# Nanobody interface edits against a bacterial DNA alkylation repair protein

The target was a bacterial DNA alkylation repair protein.

Target sequence: MQLEEVMQQLEKYGTEQNRKTFKNHGAKEPLFGVSFANLKLLKKKIKKNHDLANSLWETKNMDAMTLATMILDPKKLTSEQLNRWVQQVDYY

Starting nanobody, numbered sequentially along the chain: QVQLVESGGGVVQPGRSLRLSCAASGSISNAFAIGWYRQAPGKQRELVASIFDEDGYTNYADSVKGRFTISRDNSKNTMYLQMNSLKPEDTAVYYCYAFIWKILGGSSVRLPLYWGQGTQVTVSS

All structures and binding outcomes here were computational predictions, and none was measured.

## CDR2 and the flanking loops

In step 1, editing binder phenylalanine 32 to leucine and tyrosine 57 to phenylalanine produced looser predicted binding than the starting design. In CDR1, Leu32 kept the contact with target Thr69 but no longer reached Leu72. In CDR2, Phe57 lay against target Pro74 and Lys75 just as tyrosine had. The shorter reach at 32 was a plausible cause, though the missing hydroxyl at 57 could also have mattered.

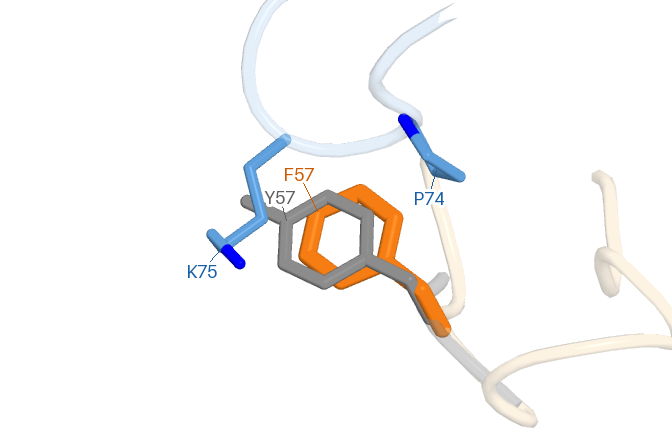
Tyrosine 57 to phenylalanine beside target Pro74 and Lys75, with the old side chain gray, the new one orange and target residues blue. In every panel, a dashed line is a polar contact in that particular model; only those that persist from model to model count as bonds in the text.

Carrying tyrosine 57 to methionine and phenylalanine 99 to asparagine in step 2, the binder was predicted to be much weaker than the best design so far. No reliable pose emerged, so the new contacts could not be read. Phe99 in CDR3 had covered target Val86 and Val89, and a small polar amide would be expected to suit that greasy surface poorly.

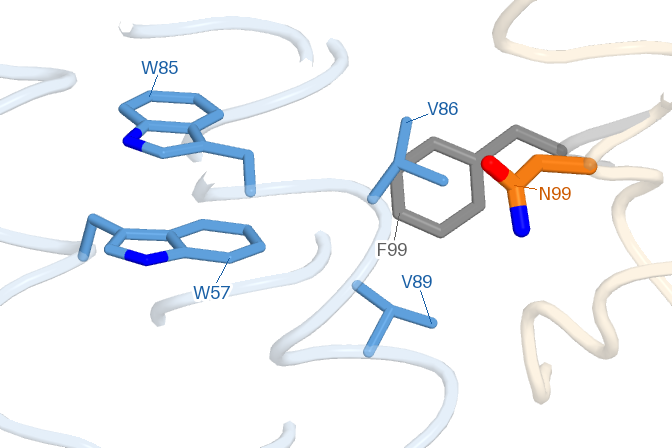
Phenylalanine 99 to asparagine, shown with target Trp57, Trp85, Val86 and Val89.

For the step 3 binder, with aspartate 55 to serine and serine 107 to aspartate, predicted association was on par with the best design so far. Ser55 gave up a salt bridge to target Lys48, and Asp107 in CDR3 lost the backbone hydrogen bond to target Phe36. New contacts elsewhere, including a hydrogen bond from binder Asn59 to target Ser79, may have compensated. Neither edit was kept.

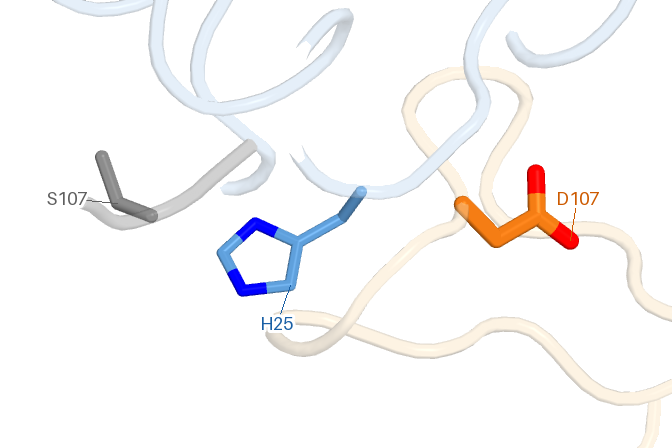
Serine 107 to aspartate near target His25, with the old binder laid onto the new pose.

In step 4, phenylalanine 52 to tyrosine and glycine 105 to alanine gave about the same predicted binding as the best design so far. Phe52 in CDR2 had touched target Pro74, Leu77 and Leu82, whereas tyrosine held only Pro74. Ala105 in CDR3 just grazed target Thr21. The contacts did not explain why the lost packing cost so little, and both edits were dropped.

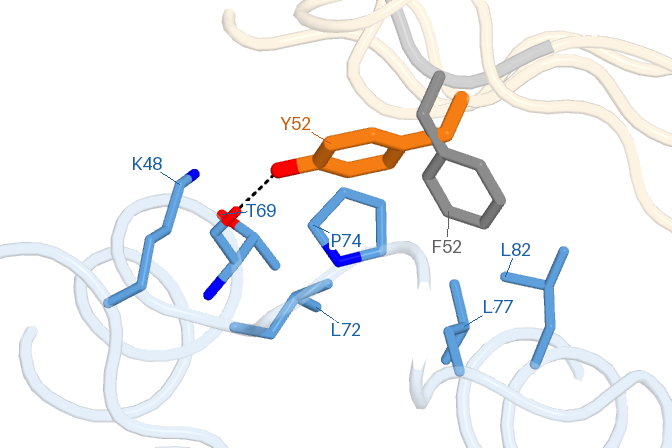
Phenylalanine 52 to tyrosine, shown with target Pro74, Leu77 and Leu82.

With tyrosine 57 to aspartate and leucine 104 to serine, the step 5 binder came out weaker in the prediction than the best design so far. Asp57 touched target Lys75 but not Pro74, and Ser104 in CDR3 let go of target His25. The binder also lost Asp55's salt bridge and the hydrogen bonds at Ser107 and Ser108. Shrinking two packing side chains may have loosened both loops.

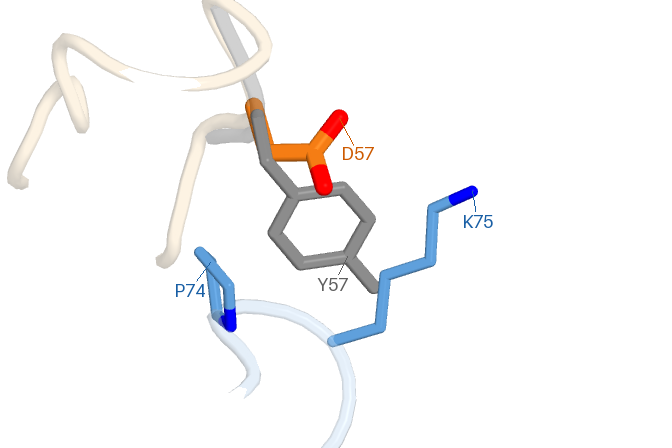
Tyrosine 57 to aspartate beside target Pro74 and Lys75.

For step 6, with tyrosine 57 to glutamate and serine 108 to asparagine, modelled association was disfavored relative to the best design so far. Glu57 kept both of tyrosine's contacts and added a salt bridge to target Lys75. In CDR3, Asn108 retained target Phe22 but lost Thr21 and the hydrogen bond to Asn18. An exposed salt bridge often gains little over hydration, and this one apparently could not cover the losses.

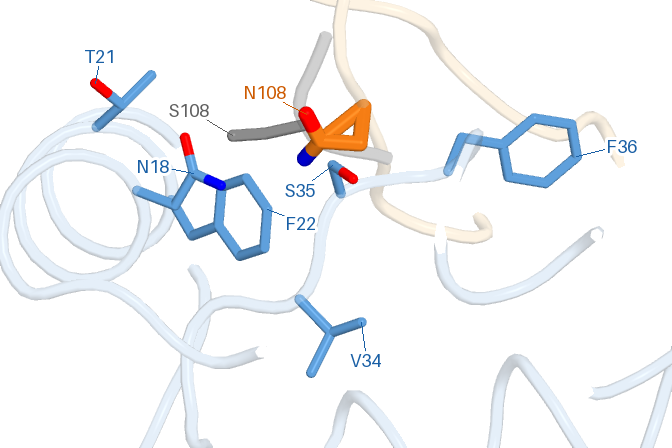
Serine 108 to asparagine, shown with target Asn18, Thr21 and Phe22.

## CDR3 and the target's helices

In step 7, tryptophan 101 to tyrosine and arginine 110 to methionine, both in CDR3, produced tighter predicted binding than the best design so far. Tyr101 preserved the hydrogen bond to target Thr69 and the packing against Phe36 and Met70, and now touched Thr66. Met110 traded arginine's hydrogen bond to the target His25 backbone for packing against Phe22, His25 and Ala27. A flexible nonpolar chain plausibly suited that ring-lined surface, although neither edit was tested alone. Both were carried forward.

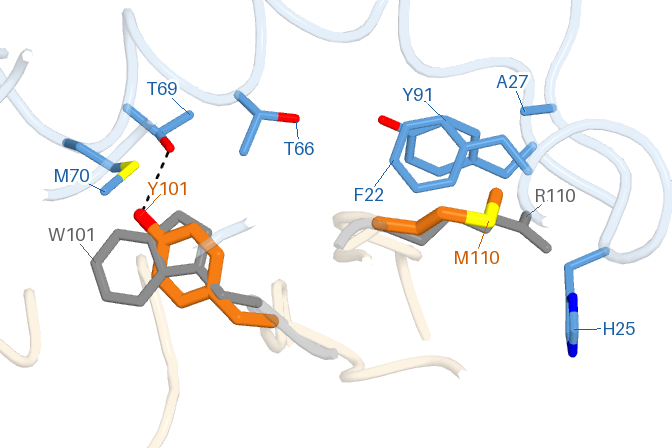
Arginine 110 to methionine and tryptophan 101 to tyrosine, with target Phe22, His25, Ala27, Thr66, Thr69 and Met70.

Carrying tyrosine 97 to tryptophan and phenylalanine 99 to tyrosine in step 8, the binder was expected to be weaker than the best design so far. At the base of CDR3, Tyr97 had brushed target Leu82 and Val86, while tryptophan found no lasting contact. Tyr99 kept both target valines and added a hydrogen bond to the Trp85 backbone. However, binder Glu54 lost target Lys43 and binder Leu113 lost Val86, suggesting that the extra bulk shifted the fit.

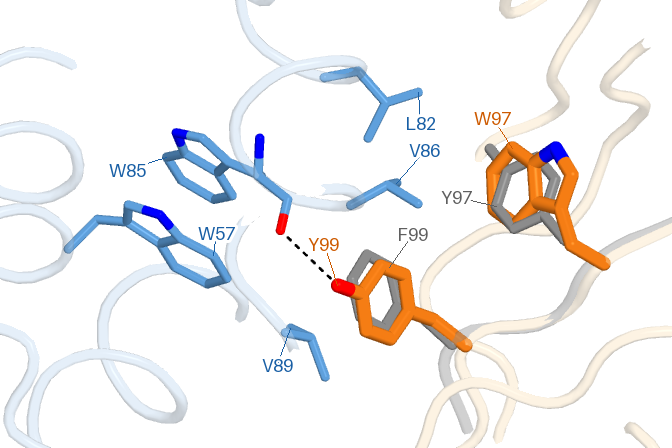
Phenylalanine 99 to tyrosine and tyrosine 97 to tryptophan, with target Leu82, Trp85, Val86 and Val89.

For the step 9 binder, with aspartate 55 to tryptophan and tyrosine 97 to lysine, predicted association was strongly disfavored relative to the best design so far. Trp55 replaced the salt bridge with packing against target Lys48, Leu72 and Pro74. Lys97 paired with target Asp90 and touched Val86, but the binder's framework Tyr37 and Trp115 both came off that valine. A charge beside this hydrophobic patch may have disrupted it, or the large ring at 55 may have displaced the binder.

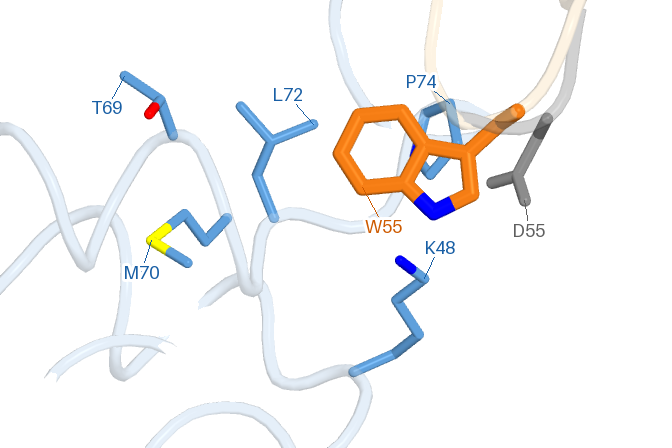
Aspartate 55 to tryptophan, shown with target Lys48, Leu72 and Pro74.

In step 10, serine 107 to aspartate and proline 112 to tyrosine gave tighter predicted binding than the best design so far. Asp107 kept the backbone hydrogen bond to target Phe36, added one to the Ala37 backbone and lay along Ser35 to Ala37. Tyr112, at a previously idle CDR3 position, hydrogen bonded to the target His25 backbone and touched Tyr91 and Tyr92. Asp107 had made no stable contact in step 3, so its fit seemed to depend on the surrounding residues. Both edits stayed.

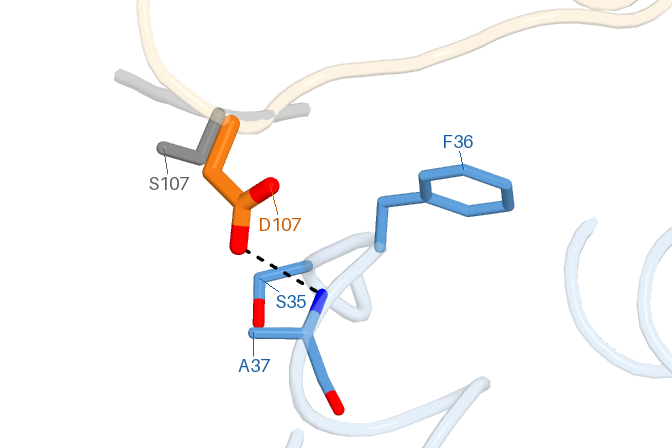
Serine 107 to aspartate beside target Ser35, Phe36 and Ala37.

## The Pro74, His25 and Val86 patches of the target

With tyrosine 57 to arginine and leucine 113 to glycine, the step 11 binder was predicted to be weaker than the best design so far. Arg57 lost target Pro74 and put a positive charge beside Lys75, while binder Asp55 and Asn59 lost their polar links. Gly113, late in CDR3, had no side chain to cover target Val86. Either loss of packing could have been responsible.

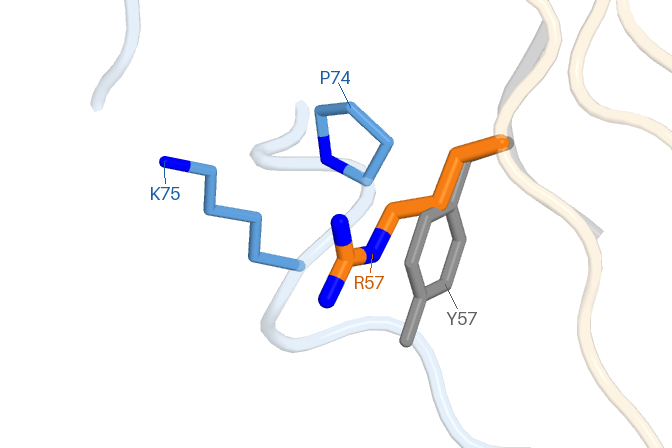
Tyrosine 57 to arginine beside target Pro74 and Lys75.

For step 12, with phenylalanine 52 to proline and leucine 104 to aspartate, computed association was far less favorable than for the best design so far. Pro52 no longer reached target Leu82, and proline may also have strained CDR2. Leu104 had by then spread across target Thr21, Phe22 and His25, whereas aspartate held only His25, albeit with a hydrogen bond. Together with step 5, this suggested that position 104 preferred nonpolar bulk.

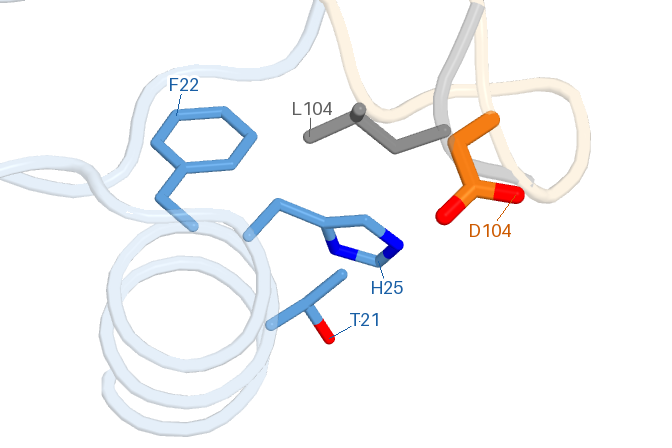
Leucine 104 to aspartate, shown with target Thr21, Phe22 and His25.

In step 13, leucine 111 to methionine and leucine 113 to histidine produced looser predicted binding than the best design so far. Met111 in CDR3 kept target Thr69 and added Thr66, but lost a backbone hydrogen bond to Tyr91. His113 exchanged packing against target Val86 for a hydrogen bond to the Val89 backbone, and binder Tyr37 slipped off Val86 too. Uncovering that valine again looked costly.

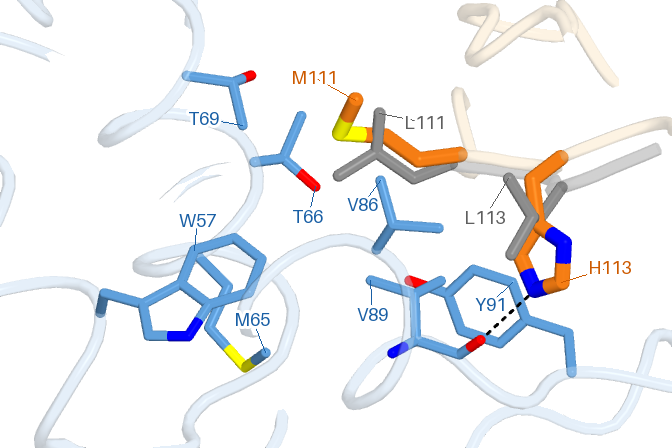
Leucine 111 to methionine and leucine 113 to histidine, with target Thr66, Thr69, Val86, Val89 and Tyr91.

Carrying serine 108 to threonine and leucine 113 to valine in step 14, the binder was predicted to be stronger than the best design so far. Thr108 packed against target Asn18 and Phe22, giving up serine's hydrogen bond. Val113 touched target Val89 and Asp90 as well as Val86. Binder Phe99 also gained target Leu82 and Trp85, and binder Leu111 gained target Trp57. The compact branched side chains may have let CDR3 settle closer, and both were kept.

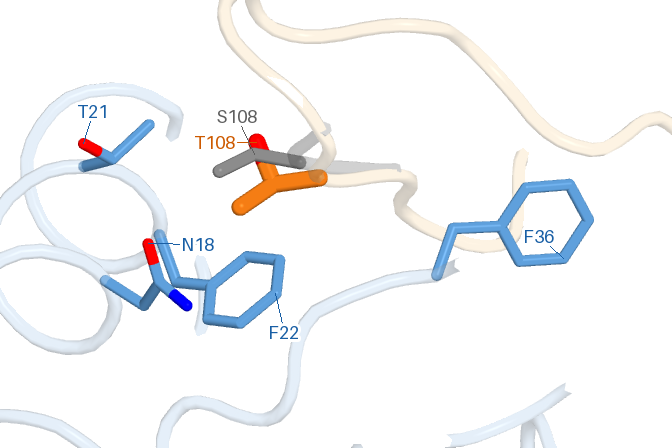
Serine 108 to threonine, shown with target Asn18, Thr21, Phe22 and Phe36.

## The CDR2 rim and the hydrophobic center

For the step 15 binder, with aspartate 55 to threonine and isoleucine 103 to glutamine, predicted association matched the best design so far. Thr55 lost the salt bridge to target Lys48 and only skimmed Pro74, while neither residue at CDR3 position 103 held a stable contact. As in step 3, that bridge looked dispensable, perhaps because binder Glu54 could also pair with Lys48. The edits were not adopted.

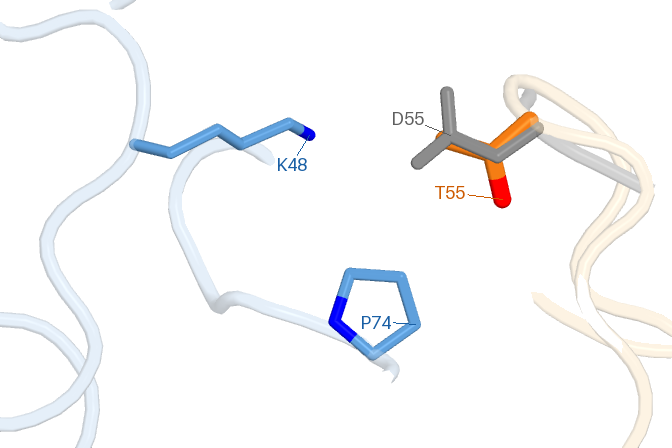
Aspartate 55 to threonine beside target Lys48 and Pro74.

In step 16, phenylalanine 99 to leucine and tyrosine 112 to lysine gave predicted binding equivalent to the best design so far. Of the target's Leu82, Trp85, Val86 and Val89, Leu99 retained only Val89. Tyr112 had already drifted to a glancing contact with Val89, and lysine did the same. The thinner packing left the tie unexplained, though a nonpolar residue at 99 may have been enough. Neither edit was retained.

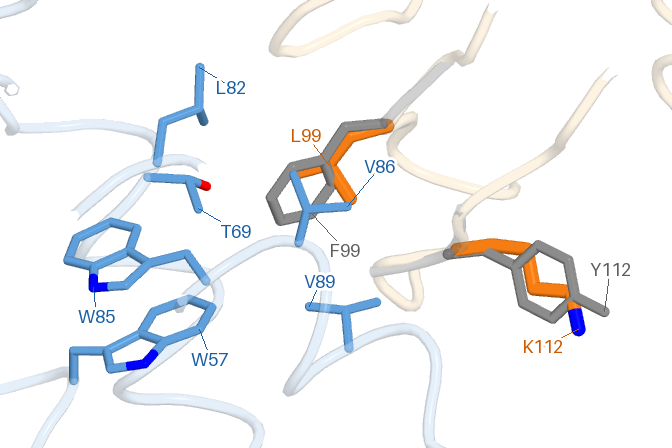
Phenylalanine 99 to leucine and tyrosine 112 to lysine, with target Leu82, Trp85, Val86 and Val89.

With serine 50 to isoleucine and phenylalanine 52 to tyrosine, the step 17 binder was modelled as weaker than the best design so far. Ile50 in CDR2 pressed against target Leu82, which serine had only brushed, while Tyr52 lost that leucine. Binder Leu47, Phe99 and Leu111 each shed a contact too. Since Tyr52 had been tolerated in step 4, crowding by Ile50 was the likelier cause, though the background had changed.

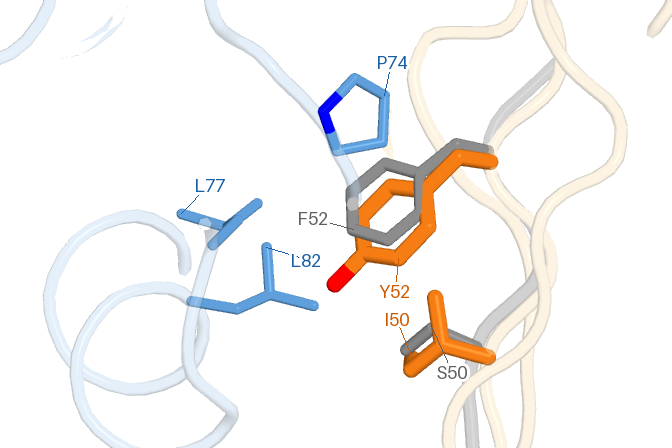
Phenylalanine 52 to tyrosine and serine 50 to isoleucine, with target Pro74, Leu77 and Leu82.

For step 18, with asparagine 59 to leucine and tyrosine 101 to histidine, predicted association was on par with the best design so far. Leu59 in CDR2 swapped a hydrogen bond to the target Leu77 backbone for packing against Thr78, Ser79 and Leu82. His101 kept the hydrogen bond to target Thr69 but lost tyrosine's packing. Gains and losses may have cancelled, and neither edit was kept.

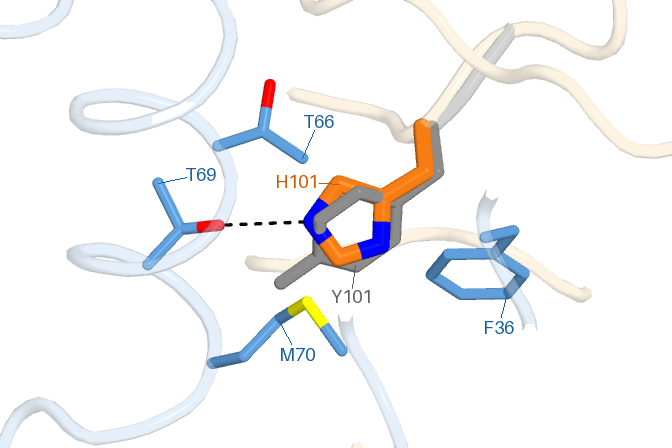
Tyrosine 101 to histidine, shown with target Phe36, Thr66, Thr69 and Met70.

## The whole interface

The best design overall came from step 14, with a confidently modelled interface and far better predicted binding than the start. Its edits all lay in CDR3: tryptophan 101 to tyrosine, serine 107 to aspartate, serine 108 to threonine, arginine 110 to methionine, proline 112 to tyrosine and leucine 113 to valine.

Final sequence: QVQLVESGGGVVQPGRSLRLSCAASGSISNAFAIGWYRQAPGKQRELVASIFDEDGYTNYADSVKGRFTISRDNSKNTMYLQMNSLKPEDTAVYYCYAFIYKILGGDTVMLYVYWGQGTQVTVSS

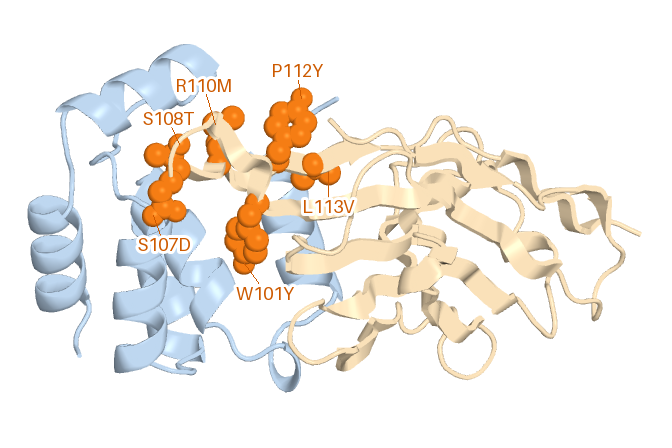
The final complex, with the target pale blue, the binder pale orange and the side chains that differ from the start as orange spheres.

Because edits came in pairs, the preferences at single positions remained inferences. The predictions favored nonpolar cover over target Leu82, Trp85, Val86 and Val89, supplied by binder Phe99, Val113 and framework Tyr37, Leu47 and Trp115. They favored a ring at binder position 101 that could hydrogen bond to target Thr69, with Leu111 packed alongside. Around target Phe22 and His25, binder Leu104, Met110 and a compact Thr108 fared best, while Asp107 held the target backbone at Phe36 and Ala37. In CDR2, the models favored aromatic residues at 52 and 57 against target Pro74, with Glu54 facing target Lys43 and Lys48.

Small polar residues at binder position 55 and the substitutions at 103 and 112 were tolerated. The predictions disfavored designs with charge at 57, 97 or 104, asparagine at 99 or 108, proline at 52, glycine or histidine at 113, or extra bulk at 50, 55 or 97. Above all, they argued against trading hydrophobic packing on this target for an isolated salt bridge or hydrogen bond.